A tryptophan in the N-terminal helix, the only one in the chain, is the most distinctive residue of this site on a bacterial DUF4314 domain-containing protein. The binder is an antibody Fv, numbered sequentially along each chain rather than by an antibody scheme. Nothing here is measured: structures and outcomes alike are computed predictions.

Target sequence: MNEWERLHQQAKRYQTEYPPGTRIMLLSTGRDPNPVEDQTRGTVKVVDDIGTLHCSFDNGRSLGVVPGEDSFRKLTEEELAEEQESGMTEDQGPVMGM

Starting heavy and light chains: VH: QVQLQESGPGLVKPSETLSLTCTVSGGSISSRQLSWGWIRQPPGKGLEWIGSILYSGRTNYNPSLKSRVTISVDTSKNQFSLKMNSMTAADTAVYYCARGLEETDDDGTVLNGEPFFYWGQGTLVTVSS VL: QSALTQPPSVSGAPGQRVAISCTGSSANIGAGNYVHWYQQLPRTAPKLLIYGNSYRPSGVPDRFSGSQSGTSASLVITGLQPEDEADYFCQSYDKSLHSAVFGTGTKVTVL

A model of the two together, with the target as the first chain:
Amino acid sequence: MNEWERLHQQAKRYQTEYPPGTRIMLLSTGRDPNPVEDQTRGTVKVVDDIGTLHCSFDNGRSLGVVPGEDSFRKLTEEELAEEQESGMTEDQGPVMGM
Amino acid sequence: QVQLQESGPGLVKPSETLSLTCTVSGGSISSRQLSWGWIRQPPGKGLEWIGSILYSGRTNYNPSLKSRVTISVDTSKNQFSLKMNSMTAADTAVYYCARGLEETDDDGTVLNGEPFFYWGQGTLVTVSS
Amino acid sequence: QSALTQPPSVSGAPGQRVAISCTGSSANIGAGNYVHWYQQLPRTAPKLLIYGNSYRPSGVPDRFSGSQSGTSASLVITGLQPEDEADYFCQSYDKSLHSAVFGTGTKVTVL
Repeated sequence: MNEWERLHQQAKRYQTEYPPGTRIMLLSTGRDPNPVEDQTRGTVKVVDDIGTLHCSFDNGRSLGVVPGEDSFRKLTEEELAEEQESGMTEDQGPVMGM
Repeated sequence: QVQLQESGPGLVKPSETLSLTCTVSGGSISSRQLSWGWIRQPPGKGLEWIGSILYSGRTNYNPSLKSRVTISVDTSKNQFSLKMNSMTAADTAVYYCARGLEETDDDGTVLNGEPFFYWGQGTLVTVSS
Repeated sequence: QSALTQPPSVSGAPGQRVAISCTGSSANIGAGNYVHWYQQLPRTAPKLLIYGNSYRPSGVPDRFSGSQSGTSASLVITGLQPEDEADYFCQSYDKSLHSAVFGTGTKVTVL
């Protein structure tokens, strides 16, 4: 299998597996001179034709995440549930005088 | 989606230096496997690769232009730039920035022939008094 | 002399098939380096049409196909449409020039 065939198949796989809106955790960036911190969460905006995941991270950074170079994973169902629970709690804010 | 946009002066005097910047949005310039290239096209003519910068910081230049070309990156602005010294009328062209994919051979040698998946709209640079 | 040579022009009526050759040498296509193809519509930037000899990016119709043999490559357009009227360029790496090289370009005219 030549390099371009591998790239083409990888791009199709990641486009299917990571639709827009998918929540991920960045575990490490390879040799990035200005890395996003490990365990920063983000949202996939699009997977392009070469398999790069274009993500918006919760720390305000936008980064192209490259399968096979960067380490990442989807959030688990438990983590997604915790995000919804924590977001609801944080949105309510502190209750004064309670 | 990834977008690239060239900016810089449209008119350069003979013997002076061209300076162009490409601003990248919707993706990171510091992504591994990517190359960031400059290509030019004289009016009514074909395409000429000027050079590229890789994630590693390595620059590769068309040897016919190498003595007067510098490509650099500013990761804080998500931009890369072209400087070309000693401009002449023969350098009048539309200048494109583009994003390609780094390609290596079996020995790990970087090839400069990778496809350019995304292109800017181009900016015309005229060299005239 | 250009490292990759294409016919200056080809033409066809709507619905017809046209083929564009890209003739290289042992220093580029013949060294096993892949061929990429770009479509350039009038007054626009080039757009990647084919990469790695034969793969289409998302959004490129399957009437465009590419192939490589020996020191040459070919782009075929079937079912020619008026919007296919454009310039087409091949690209490869040339090891003797240490450079990405583009073909001389082919204007496709739809009659």

Binder residues are marked heavy or light. Each step is made on the incumbent, the best design so far, and compared with it. The first incumbent is the starting design, which cannot be placed reliably on the target.

Step 1 combines heavy R32Y in CDR-H1 with light G52V in CDR-L2, and predicted affinity falls. A positive charge gives way to an aromatic ring and a glycine gains a branched side chain, but with no reliable pose before or after, contacts cannot explain the loss.

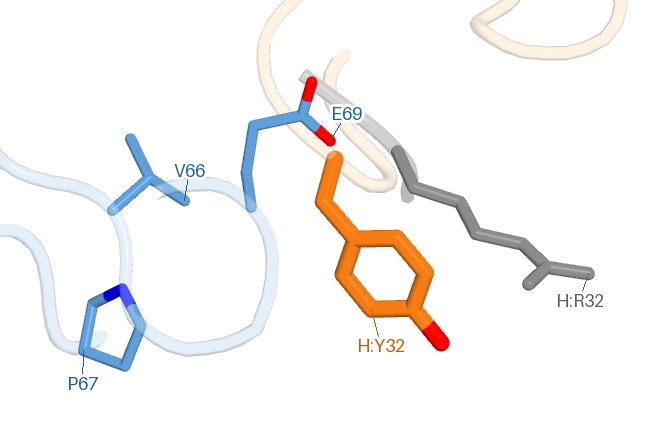
Heavy R32Y near target Val66, Pro67 and Glu69, with the old binder laid onto the new pose; in close-ups the old side chain is gray, the new one orange and target residues blue. Throughout, dashed lines are the polar contacts of just the one model drawn; the description keeps to bonds found in a majority of the models.

Step 2, heavy S31D with heavy Y118L, gives a predicted loss. CDR-H1 gains an acid and CDR-H3 gives up a ring and its hydroxyl. The binding geometry stays uncertain, and neither edit is kept.

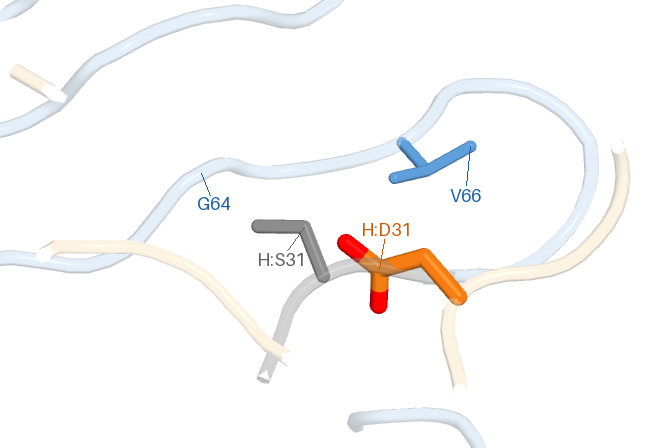
Heavy S31D with target Gly64 and Val66.

With heavy Y55W and light Y55T in step 3, predicted affinity falls. The CDR-H2 aromatic grows while the CDR-L2 aromatic becomes small and polar, and no dependable interface emerges.

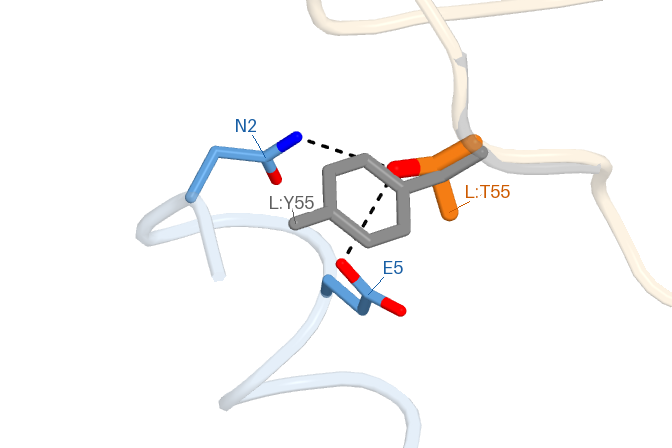
Light Y55T with target Asn2 and Glu5, the old binder laid onto the new pose.

Step 4 makes heavy R32P and heavy Q33Y, for a predicted loss. Proline restricts the CDR-H1 backbone and tyrosine adds bulk beside it, but the placement is too doubtful to show whether either matters.

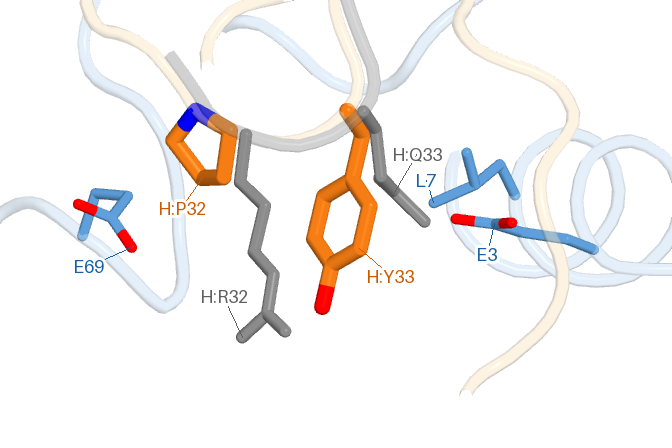
Heavy R32P and Q33Y with target Glu3, Leu7 and Glu69, the old binder laid onto the new pose.

Heavy R32L and light Y34N make up step 5, and predicted affinity falls. CDR-H1 trades a charge for a hydrophobic group, and CDR-L1 trades a ring for a short amide. The pose remains unresolved.

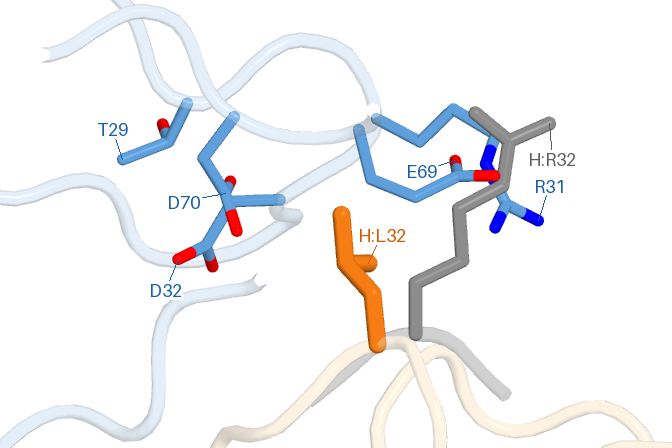
Heavy R32L with target Arg31, Asp32 and Glu69.

Step 6 pairs light Y55R with light P57E and brings a predicted loss. Opposite charges replace two ring-bearing residues in CDR-L2, with no trustworthy contacts to interpret.

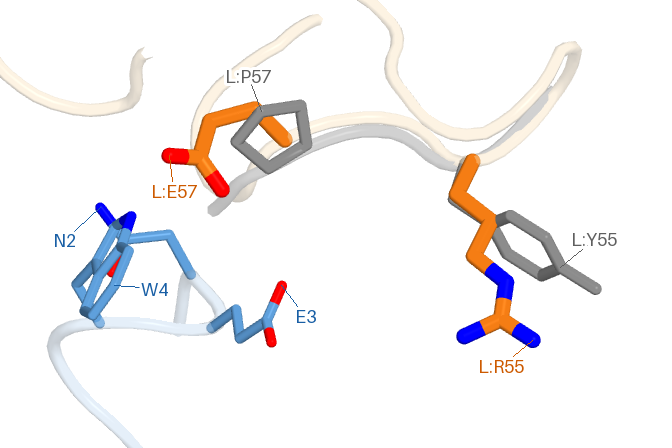
Light Y55R and P57E with target Asn2, Glu3 and Trp4, the old binder laid onto the new pose.

In step 7, heavy Y55F and heavy F117L, predicted affinity falls. Both edits are fairly conservative, removing a hydroxyl from CDR-H2 and a ring from CDR-H3. The binder still has no settled position.

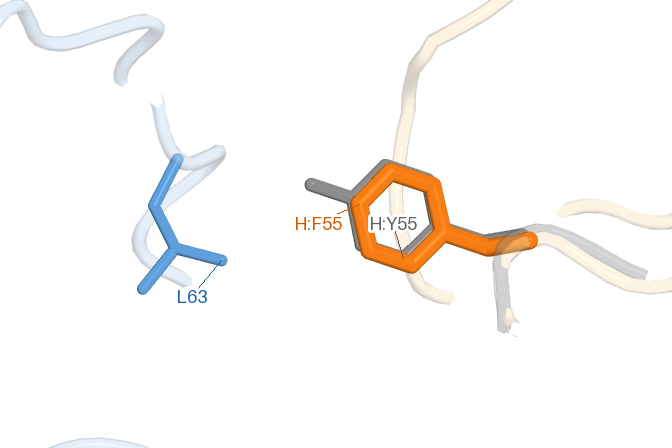
Heavy Y55F with target Leu63, the old binder laid onto the new pose.

Step 8, heavy S30T with heavy E103Y, leaves predicted affinity about unchanged. An added methyl in CDR-H1 and an aromatic in place of a CDR-H3 acid do not resolve the pose, so the incumbent stays.

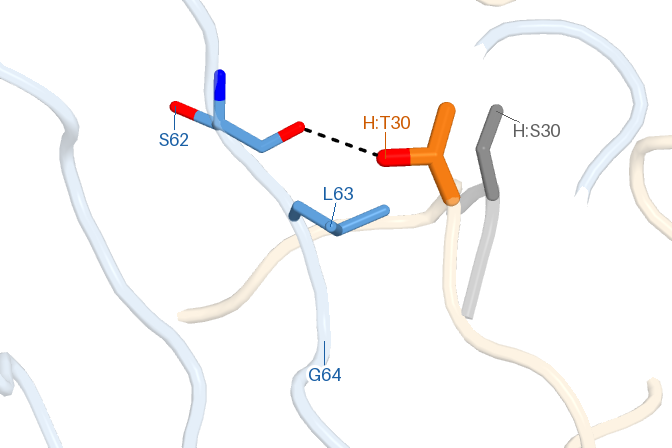
Heavy S30T with target Ser62, Leu63 and Gly64.

Light Y34F and light Y55D, in step 9, produce a predicted loss. CDR-L1 keeps its ring without the hydroxyl, while CDR-L2 takes on an acid. The docking is too uncertain to offer a reason.

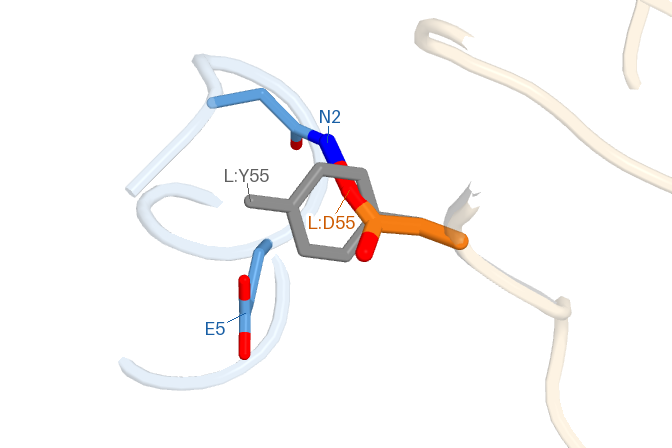
Light Y55D with target Asn2 and Glu5, the old binder laid onto the new pose.

Step 10 introduces heavy P115S and light Y55G, and predicted affinity falls. Both should loosen their loops, CDR-H3 and CDR-L2, but neither version of the binder has contacts firm enough to compare.

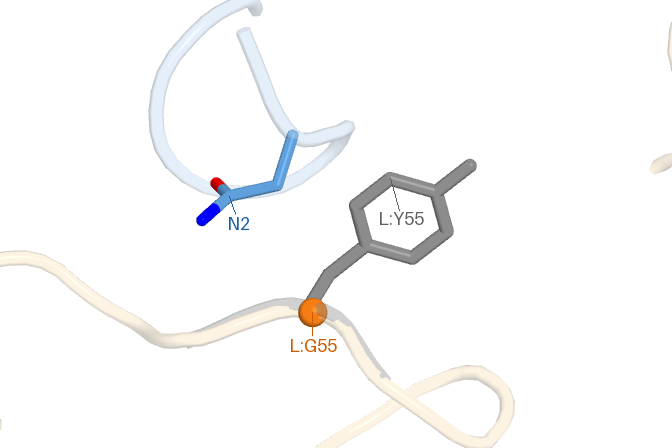
Light Y55G with target Asn2, the old binder laid onto the new pose.

For step 11, heavy R32S with light G52T, the result is a predicted loss. Small hydroxyl-bearing side chains at both positions leave the placement unreliable, and the starting design remains the incumbent.

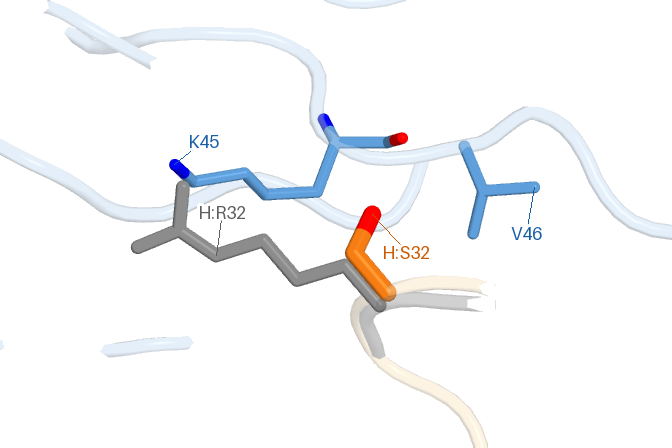
Heavy R32S with target Lys45 and Val46, the old binder laid onto the new pose.

Step 12 joins heavy L34P to heavy E103G, and predicted affinity rises. A pose can now be read. Heavy Gly103 in CDR-H3 grazes target Glu3, Trp4 and Leu7 on the N-terminal helix, while heavy Pro34 in CDR-H1 makes no lasting contact with the target. With so little direct contact, the gain may come from loop shape, although the two edits cannot be separated. Both carry forward.

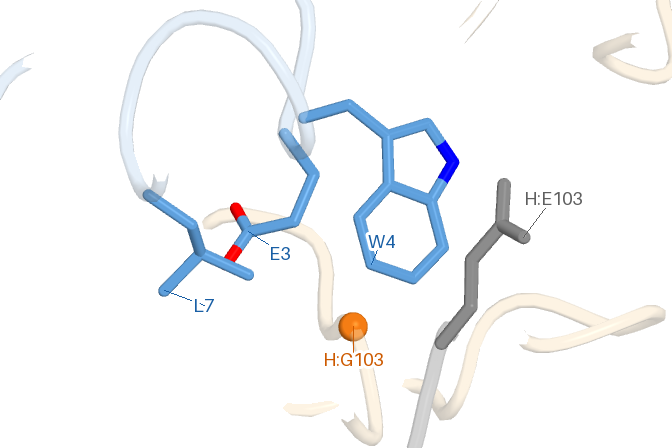
Heavy E103G with target Glu3, Trp4 and Leu7, the old binder laid onto the new pose.

Step 13 reverses one of those edits with heavy G103E and adds heavy E114G, for a predicted gain. The restored heavy Glu103 rests against target Trp4, which the glycine only brushed. Heavy Glu114, also in CDR-H3, had slight contact with that tryptophan, and Gly114 has no persistent contact. Elsewhere, heavy Gln33 settles against target Ile50 and light His36 against target Trp4, while heavy Tyr55 leaves target Arg31.

These distant changes suggest that the binder reseats itself. Removing the acid at heavy 114 may help beside a helix that carries target Glu3 and Glu5, or glycine may let the loop bend more easily. Glycine at heavy 103 is evidently dispensable in this setting. This design becomes the incumbent.

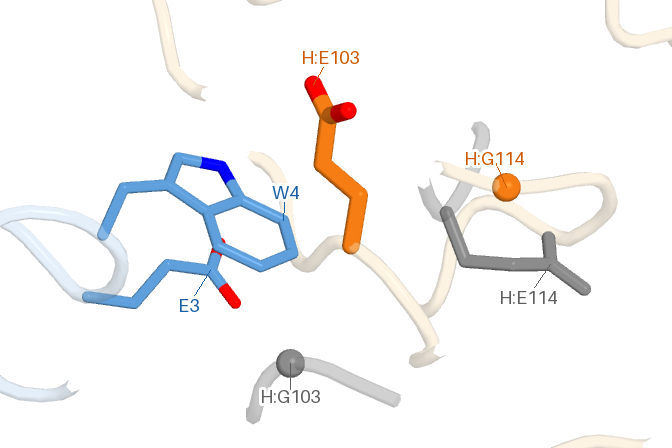
Heavy G103E and E114G with target Glu3 and Trp4, the old binder laid onto the new pose.

With light G52T and light Y55N in step 14, predicted affinity falls sharply. In the incumbent, light Tyr55 lies against target Trp4, Glu5 and His8, and light Gly52 just reaches target Trp4. The variant has no reliable pose. Asparagine probably cannot cover the helix as a ring does, and threonine may crowd the tryptophan, but either could be responsible. Both edits are dropped.

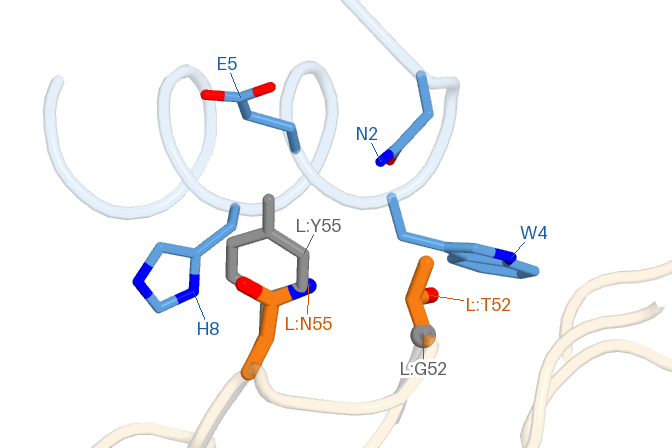
Light Y55N and G52T with target Trp4, Glu5 and His8, the variant laid onto the earlier design's pose.

Step 15 brings heavy S30V and light H36Y, and a predicted gain. Heavy Ser30 had no consistent contact, whereas Val30 leans on target Arg31, plausibly using the nonpolar part of that long side chain. In CDR-L1, light His36 already lay against target Trp4; Tyr36 keeps this contact and adds a hydrogen bond to it, perhaps through its longer reach. Heavy Glu103 loses its own packing against the tryptophan. Each edit adds an interaction, so neither gets sole credit, and both enter the incumbent.

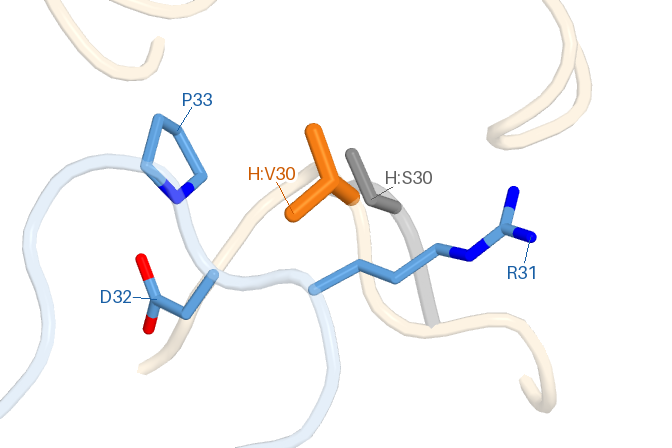
Heavy S30V with target Arg31, Asp32 and Pro33.

Heavy Q33L and light S58H form step 16, which gives a large predicted loss. Heavy Gln33 both lay against target Ile50 and hydrogen-bonded to its backbone. Leucine cannot make that side-chain bond and only skims target Ile50 and Glu69. Light Ser58 in CDR-L2 hydrogen-bonded to target Gln15 and Asp49, whereas His58 retains only the bond from its own backbone to target Asp49. The lost polar contacts are the likely cause, in unknown proportion, and the incumbent stands.

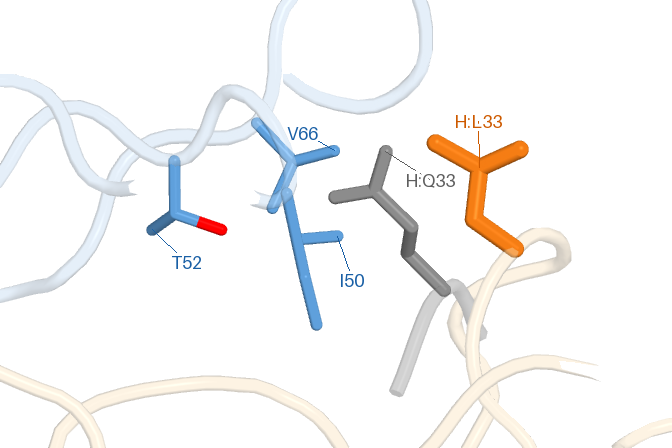
Heavy Q33L with target Ile50, Thr52 and Val66.

In step 17, heavy P115L with heavy F117L, predicted affinity falls steeply. In the incumbent's CDR-H3, heavy Pro115 sits against target Trp4, and heavy Phe117 spans target Leu7, Asp49 and Ile50. With leucines there, the pose is no longer dependable. Hydrophobicity alone seems insufficient: the proline's constraint, the phenyl ring's flat surface, or both may be needed. Neither edit is kept.

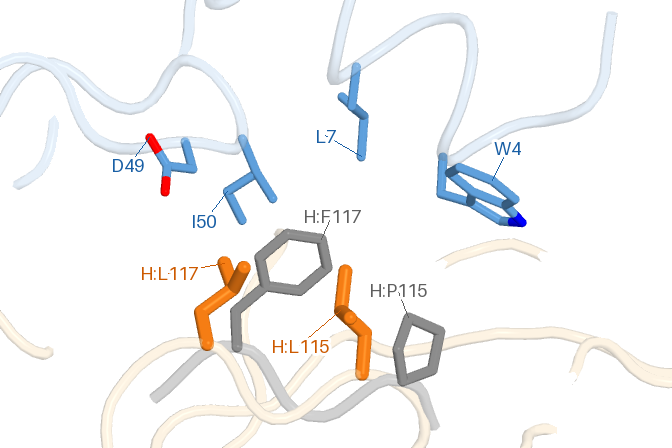
Heavy F117L and P115L with target Trp4, Leu7, Asp49 and Ile50.

The best design overall comes from step 15. It differs from the start by heavy S30V, L34P and E114G and light H36Y. Its predicted affinity is far higher than the start's, though its modelled interface is only moderately confident.

Final heavy and light chains: VH: QVQLQESGPGLVKPSETLSLTCTVSGGSIVSRQPSWGWIRQPPGKGLEWIGSILYSGRTNYNPSLKSRVTISVDTSKNQFSLKMNSMTAADTAVYYCARGLEETDDDGTVLNGGPFFYWGQGTLVTVSS VL: QSALTQPPSVSGAPGQRVAISCTGSSANIGAGNYVYWYQQLPRTAPKLLIYGNSYRPSGVPDRFSGSQSGTSASLVITGLQPEDEADYFCQSYDKSLHSAVFGTGTKVTVL

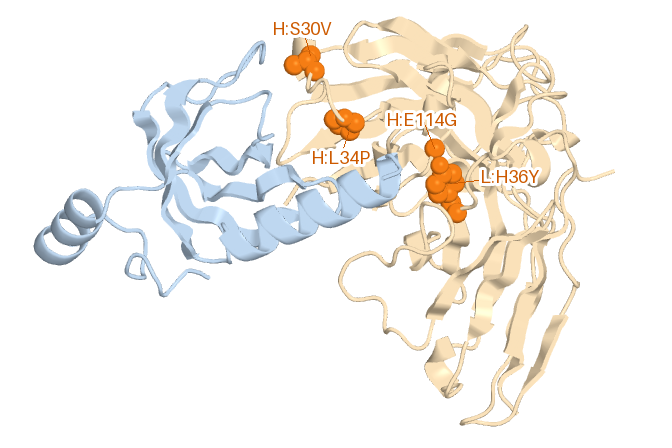
The whole final complex, with the target pale blue, the binder pale orange and side chains that differ from the start as orange spheres.

The predictions favor a binder that surrounds target Trp4 with aromatic and other nonpolar side chains. Light Tyr34, Tyr36, Tyr51 and Tyr55 meet it, together with heavy Leu101 and Pro115. Hydroxyl-bearing rings suit this helix, since light Tyr36 also hydrogen-bonds to target Trp4 and the framework residue light Tyr51 to target His8. Beside it, target Leu7 and Ile50 take nonpolar cover from heavy Leu101 and Phe117.

The acidic stretch around target Ile50 calls for well-placed polar partners. Heavy Arg99 forms a salt bridge with target Asp48, heavy Tyr118 and Gln33 bond to the backbone of target Asp49 and Ile50 respectively, and the small light Ser58 reaches target Gln15 and Asp49. Further out, heavy Val30 meets target Arg31 and heavy Ser31 bonds to target Glu69. Heavy Arg32 contacts both of these target residues, despite sharing the arginine's charge. Proline at heavy 34 and glycine at heavy 114 accompany predicted gains without steady contacts, and may work through loop shape.

The predictions argue against shrinking light Tyr55 while enlarging light Gly52, against giving up the side-chain hydrogen bonds of heavy Gln33 and light Ser58, and against substituting leucine for heavy Pro115 and Phe117. Each warning rests on a pair of edits, so the share of any single position remains an inference.